# Side-chain replacements in a minibinder for a MarR-type protein

The target was an HTH marR-type domain-containing protein from Actinomycetes.

Target sequence: MVQLSFLVQGVLARMASEHDLSLIQVRLLGILRDRRPGMLELARLLGLDKSSMTGLVSRAEKRGLVRRVPSPDDGRAVLVELTAAGRELTGRCTAGMGREIAALTASLTTGERAQVTALAGKILGNAQETGAG

Starting binder sequence: MSKEEKIKQALQELEMLYFFRNRAVDQVREAAGGEETPEVRERIREVRENFRIAMELHTVGVLLSL

Computed backbone of the complex, before any changes:
């Protein structure tokens, strides 16, 4: 059973490594897909202190994946957004994830998929504390 | 690693799966030029089903490891 959590972790790790990304960089790109947050909000969302967040953004900027832009509402505020290259890389990551996830579930029979769903529902019903999506 | 840290990490991994699921659905729609044929709807259903099973596998594995 513990090995089941390693399957998804393995998919995420392989996808990140294939594109020379850390998992925190994958999370950064995911947030920026739909949003242009400021540095403080990014740090909060990623659970990083300011210096770590600044280093993460700088490394992504050096790769041409993100850029800092002035906020239109406050000229002293800085927002972070994906570049065109960053959006393209996120698209490749998405395609790879889709293939790996499909392959993972294809190894399961219909009966095995039903058992996973039933077990998940049973455990979540008992715990009442986990809201996995 | 503590139970709380394992749960936090698992939630981050589920968040990543959620984002990629939504992006994969978007890619199916984009490839079809926005056309919502029965074939496109079935492909989207398959993408969502695959990600749902993966999320359930992950949740079960993490919770049983606590």

All complexes described here were modelled, and all binding outcomes were predicted from them rather than measured.

1. With L14W and T59F together, the first candidate was predicted to bind less strongly than the starting design, which remained the template for further replacements. Binder position 14 made no steady contact as either residue. T59 had only grazed target L124, whereas F59 lay against A120, I123 and L124, and the binder's V60 and L64 lost their hold on I123. The ring may have crowded out its neighbours, although W14 could not be excluded as a cause.

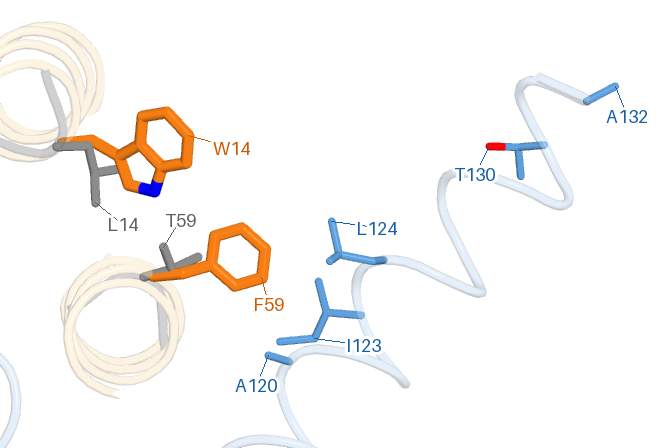
T59F and L14W with target A120, I123, L124, T130 and A132, showing old side chains in gray, new ones in orange and target residues in blue. Throughout, dashed lines are the polar contacts of just the one model drawn; the text goes by what most predictions agree on, which may be fewer bonds.

2. The F51M candidate's predicted affinity decreased sharply. In the binder's second helix, F51 had rested on target G98 and I101, and with methionine the model could not place the binder reliably. Glycine leaves a helix surface open to a flat ring, which a flexible side chain probably covered less well.

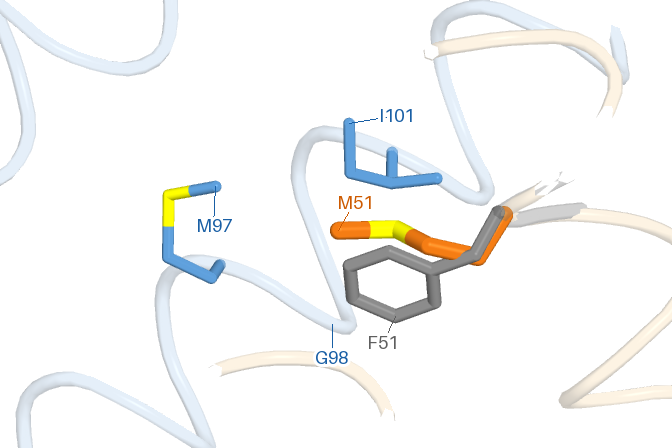
F51M, laid onto the earlier design's pose, with target M97, G98 and I101.

3. Carrying H58Y, the binder was expected to attach much less firmly. Tyrosine kept the histidine's contact with target V8 and added S5. Elsewhere, binder N50 traded packing on T105 for a hydrogen bond to R113, and F51 reached M97, while F20 lost target M15 and V60 lost L119. Changes so widespread suggested that the larger ring had shifted the whole fit.

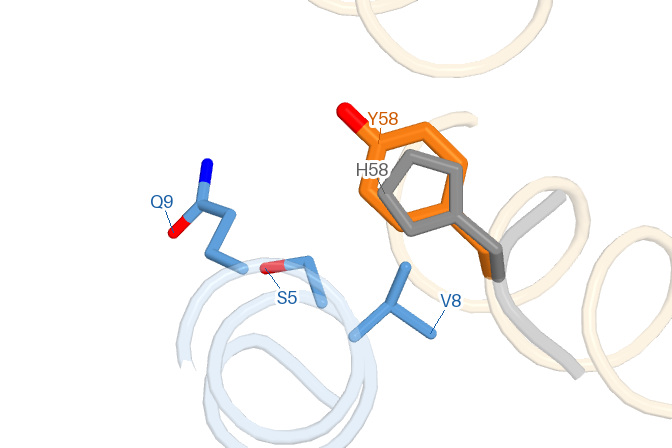
H58Y with target S5, V8 and Q9.

4. The candidate combining R23K and L57N fell far short of the template in predicted binding, and no dependable complex emerged. Binder R23 had touched target R33 and T94 and formed a salt bridge with D34, while L57 had nestled among target L4, L104 and V116. Lysine preserved the charge, so a polar asparagine in that hydrophobic cluster seemed the likelier cause, but neither replacement was tested alone.

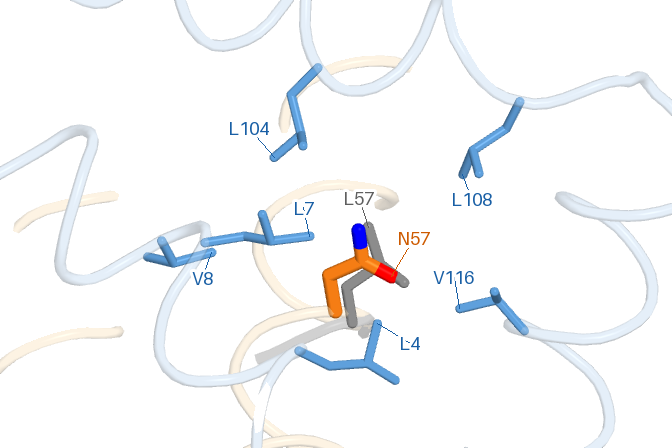
L57N, laid onto the earlier design's pose, with target L4, L7, V8, L104, L108 and V116.

5. With R23Q introduced, predicted affinity held steady. Glutamine, in the binder's first helix, gave up the salt bridge to target D34 but also removed a positive charge from beside R33. It still lay against R33 and T94, now hydrogen bonding to the latter, and binder F19 gained contact with target I31. These gains and losses may have cancelled, and the template was unchanged.

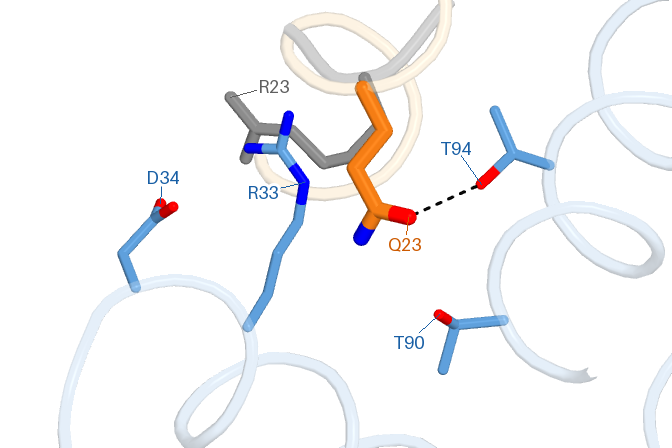
R23Q with target R33, D34, T90 and T94.

6. By the model's reckoning, the E13H candidate was about as good a binder as the template. Histidine preserved the glutamate's packing against target Q9 and L12 but lost its hydrogen bond to Q9. That bond apparently contributed little, and E13 was retained.

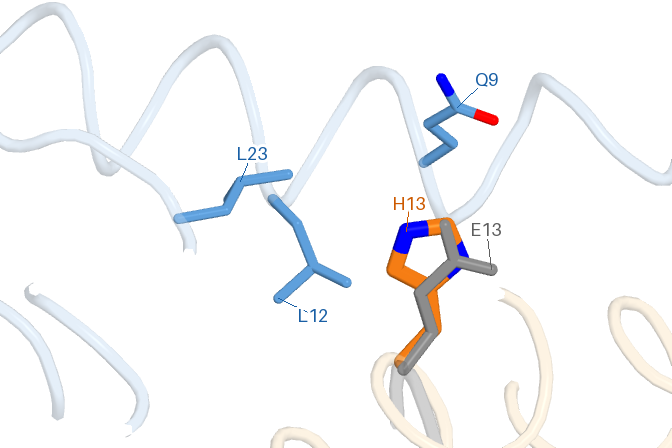
E13H with target Q9, L12 and L23.

7. When the binder received N22D and A24L, it was predicted to bind more strongly, and this candidate became the template. Position 22 had no steady contact before or after. A24 had scarcely reached target T94, whereas leucine settled against it. Added nonpolar contact with the threonine was a plausible explanation, though this comparison could not separate the replacements.

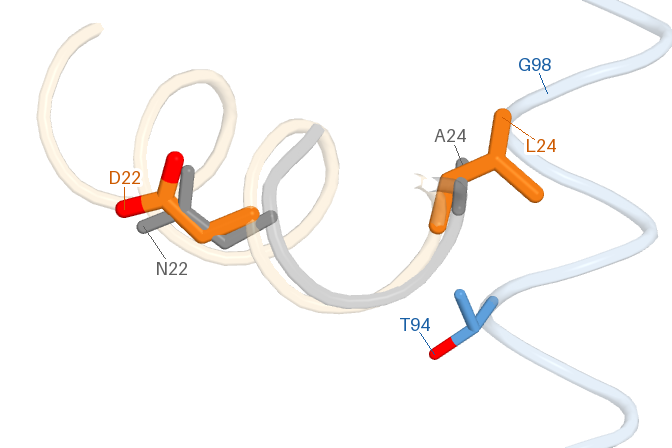
A24L and N22D with target T94 and G98.

8. The M16I candidate's predicted affinity was maintained. In the template, binder M16 lay against target L12, L23 and R27; isoleucine kept these contacts and also reached V26. This largely nonpolar patch seemed to accept either hydrophobic shape, and with no clear gain, methionine stayed.

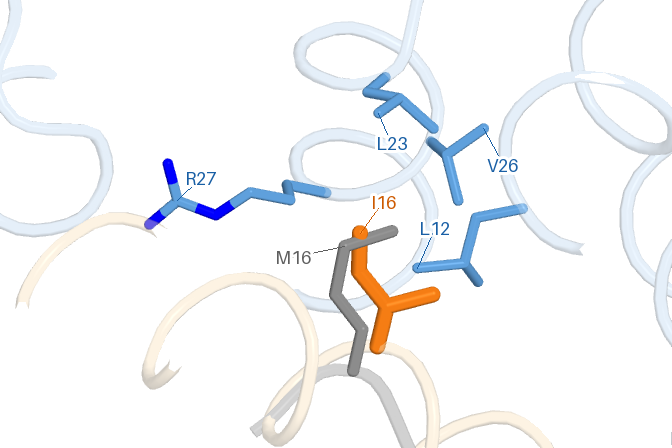
M16I with target L12, L23, V26 and R27.

9. Carrying F51L, the binder attached far less firmly in the prediction. Leucine only brushed target I101, on which phenylalanine had rested. Across in the first helix, binder F20 lost target C93 and R23 lost T94. Together with the methionine result, this suggested that hydrophobicity alone was insufficient at position 51, and that the broad ring helped seat both helices.

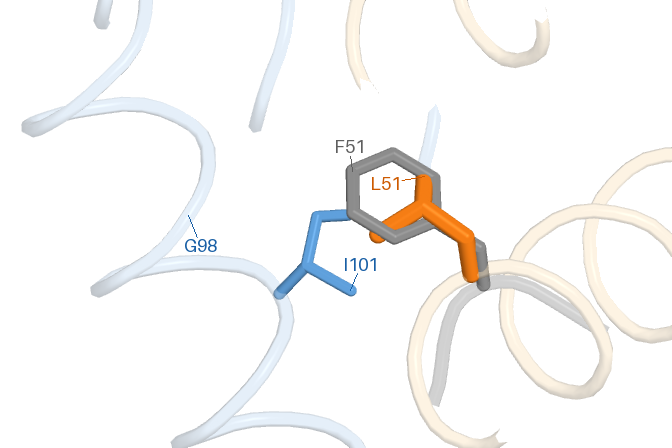
F51L with target G98 and I101.

10. Set against the template, the candidate with F19Y and A54S underperformed badly in predicted binding and could not be positioned with confidence. Binder F19 had lain over target G30, and A54 against I101. Each replacement added a hydroxyl at a close nonpolar contact, where it might have shed water without finding a hydrogen-bond partner. Either or both could have been responsible.

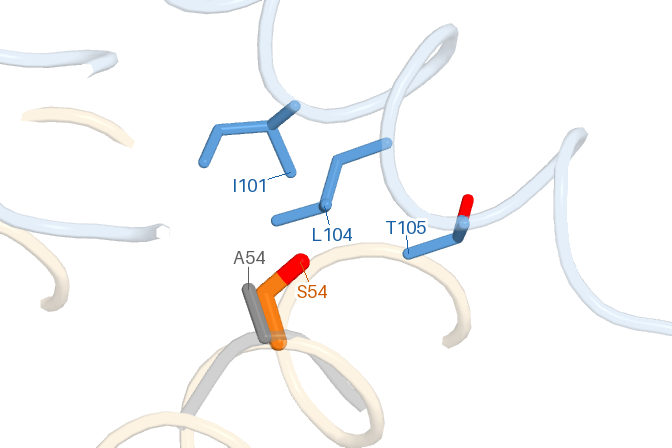
A54S, laid onto the earlier design's pose, with target I101, L104 and T105.

11. With R23G introduced, predicted affinity rose, and the candidate became the new template. The arginine had pressed against target T94 and the like-charged R33, with no salt bridge to D34 in the preceding template. Glycine hardly touched either residue, and binder F19 gained packing on target I31. Glutamine had also removed the charge and allowed that F19 contact, without benefit, so relief of crowding may have mattered too. That comparison was imperfect, since glutamine was tested before D22 and L24 were present.

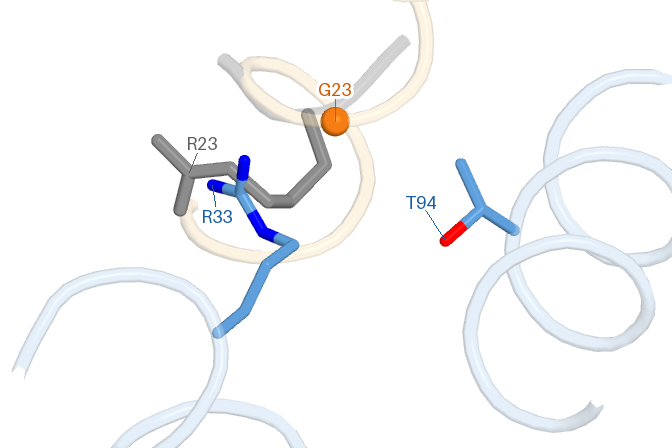
R23G with target R33 and T94.

12. The model judged the candidate with Q12E and E35K to be as good a binder as the template. E12 kept the glutamine's packing on target R27 and added a salt bridge, while binder loop position 35 made no steady contact either way. Binder N50 lost its packing on target T105. Exposed salt bridges often barely repay their desolvation, which may explain the draw, and neither replacement was kept.

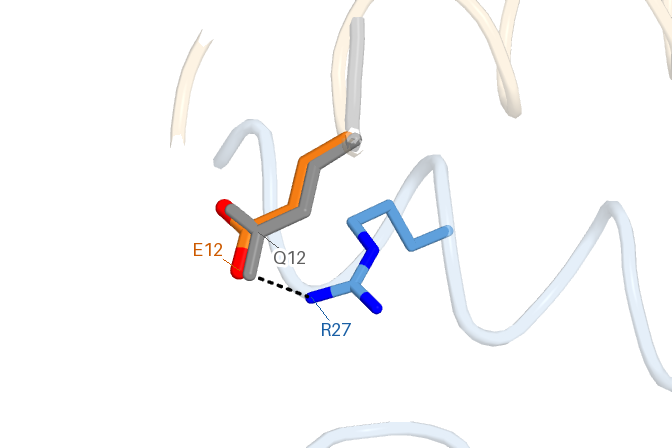
Q12E with target R27.

13. Given G61D, the binder was predicted to bind far less strongly, and its placement became uncertain. G61, late in the second helix, had sat just within reach of target M1, L4 and S5. Its light contacts probably concealed a tight space, with little room for a side chain and no good setting for a charge.

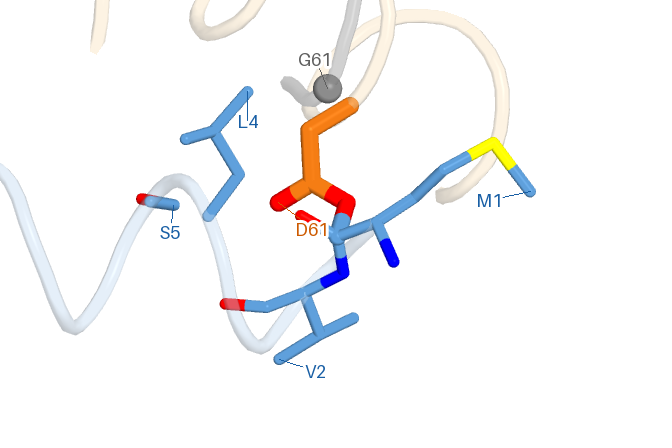
G61D with target M1, V2, L4 and S5.

14. The E56Q candidate's computed affinity was essentially unchanged, and the template stood. Glutamine kept the hydrogen bond and packing with target T117 but lost A120, and binder T59 slipped away from target L124. An amide can hydrogen bond to threonine as a carboxylate can, so the charge appeared dispensable.

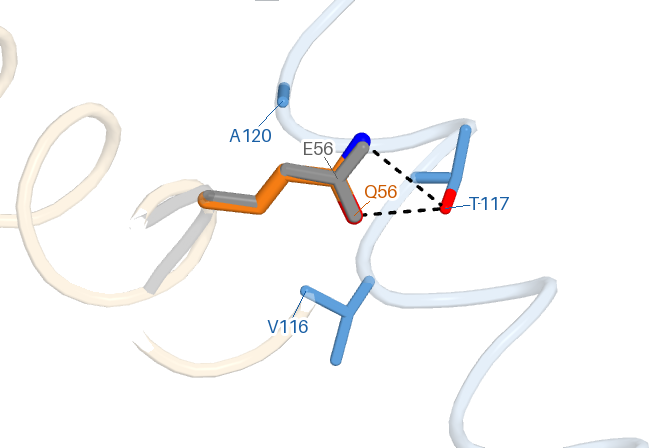
E56Q with target V116, T117 and A120.

15. Carrying both Q12E and E56Q, the binder was expected to attach about as firmly as the template. E12 again formed a salt bridge with target R27, and Q56 this time preserved the contacts with both T117 and A120. However, the salt bridge between binder D26 and target R33 disappeared. Rearranging these polar contacts brought no net gain, and the pair was set aside.

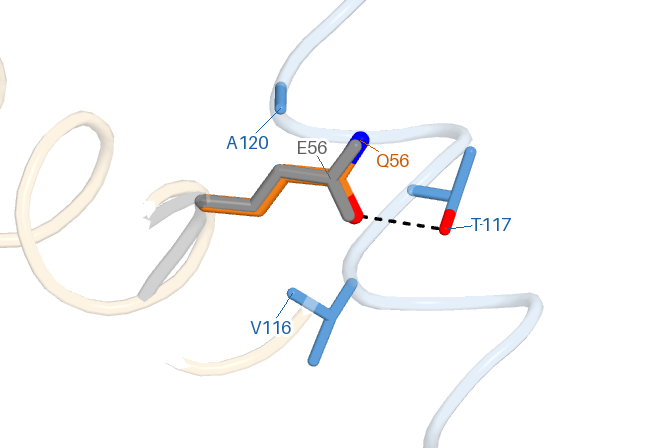
E56Q with target V116, T117 and A120.

16. In predicted binding, the candidate with A54G and V62L ranked far below the template, with no trustworthy arrangement of the complex. Binder A54 had fitted against target I101, while V62 had only skimmed S5. Glycine removed a packing methyl group and tends to destabilize helices, and the longer leucine might have crowded the target. Both failures involving position 54 pointed to a need for alanine, but each included a second replacement.

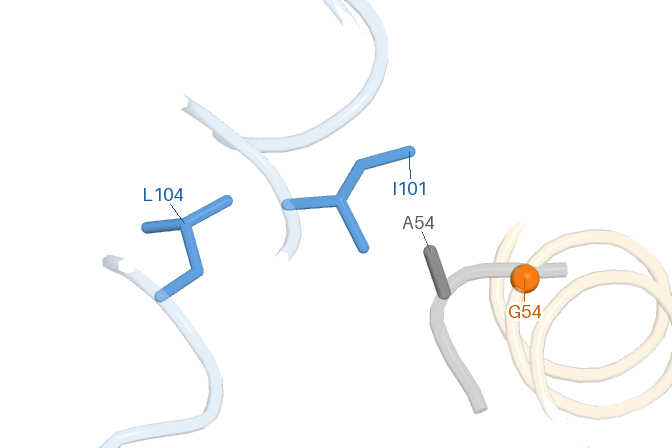
A54G with target I101 and L104.

17. With E49D introduced, computed affinity stayed level. Binder E49 had made no steady contact, whereas the shorter aspartate formed a salt bridge with target R113. Binder N50 also hydrogen bonded to R113 but lost packing on T105, and L64 lost target I123. The polar gains may simply have offset the lost packing, and E49 remained.

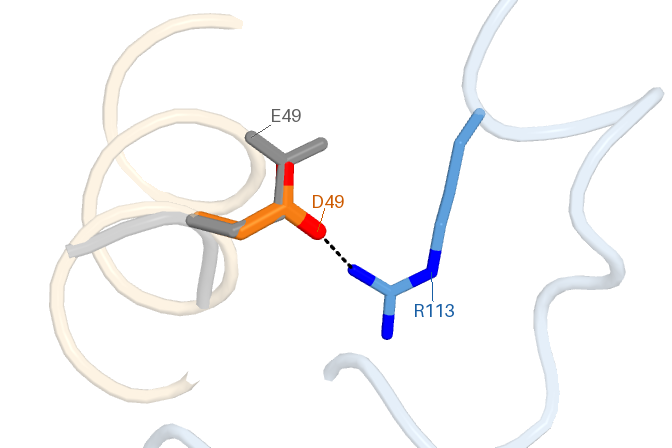
E49D with target R113.

18. By the model's estimate, the D22N candidate, which restored the original asparagine, bound as well as the template. Both side chains made only glancing contact with target R33. D22 was kept, but its charge seemed unimportant, suggesting that A24L had supplied the earlier gain from that pair.

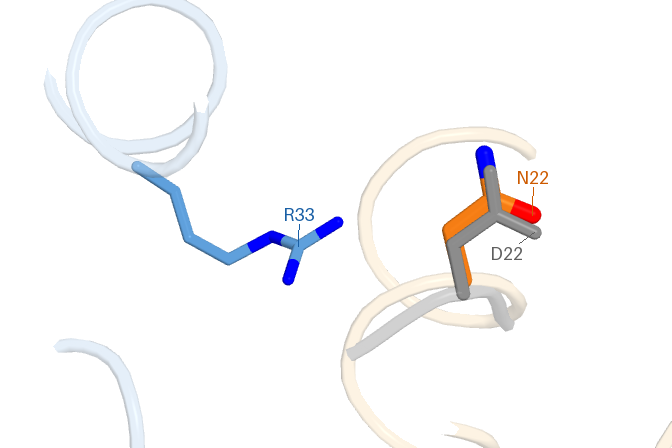
D22N with target R33.

19. When the binder was given Q9H, it was predicted to bind about as strongly as before. Its glutamine had just grazed the target's own Q9, and histidine made no steady contact. The position evidently lay at the margin of the interface, and the replacement was not adopted.

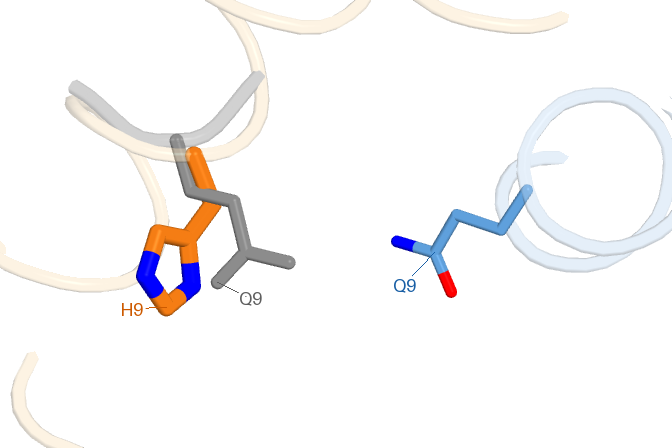
Q9H with target Q9.

The best design overall was candidate 11, carrying N22D, R23G and A24L. It was predicted to bind more strongly than the starting design, with a confidently modelled interface.

Final binder sequence: MSKEEKIKQALQELEMLYFFRDGLVDQVREAAGGEETPEVRERIREVRENFRIAMELHTVGVLLSL

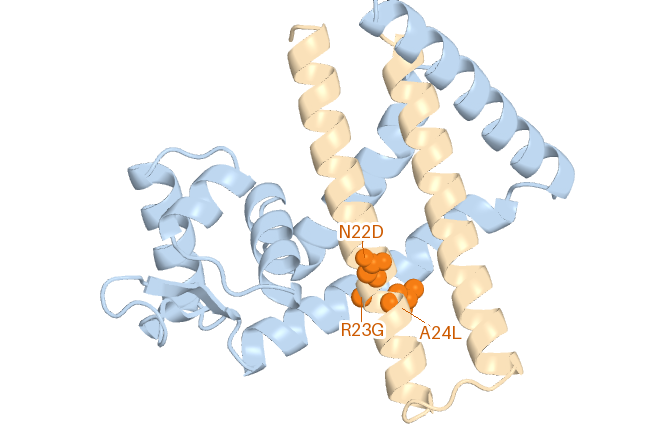
The whole final complex, with the target pale blue, the binder pale orange and the side chains that differ from the start as orange spheres.

The predictions favored a closely fitted, mostly hydrophobic surface across both binder helices. In the first, M16 or isoleucine covered target L12, V26 and R27, L17 met V8, F19 lay on G30 and I31, and F20 spanned M15, V26, C93, T94 and M97. Glycine was preferred at binder position 23, beside target R33. Leucine was probably useful at 24, although its packing on target T94 did not persist as a steady contact in the final model.

In the second helix, the clearest preference was for phenylalanine at 51, over target G98 and I101. Histidine was favored over tyrosine at 58, and glycine over aspartate at 61. Paired replacements less directly supported alanine at 54 and leucine at 57, against target L104 and V116. Binder V60, L63 and L64 completed the surface around target I123.

Polar contacts included binder E15 with target R27, D26 with R33, N50 with T105 and E56 with T117, but extra salt bridges brought no predicted benefit. The models favored preserving the nonpolar fit and avoiding aliphatic substitutes for F51, added bulk around binder positions 58 to 61, and polar groups at tight hydrophobic contacts.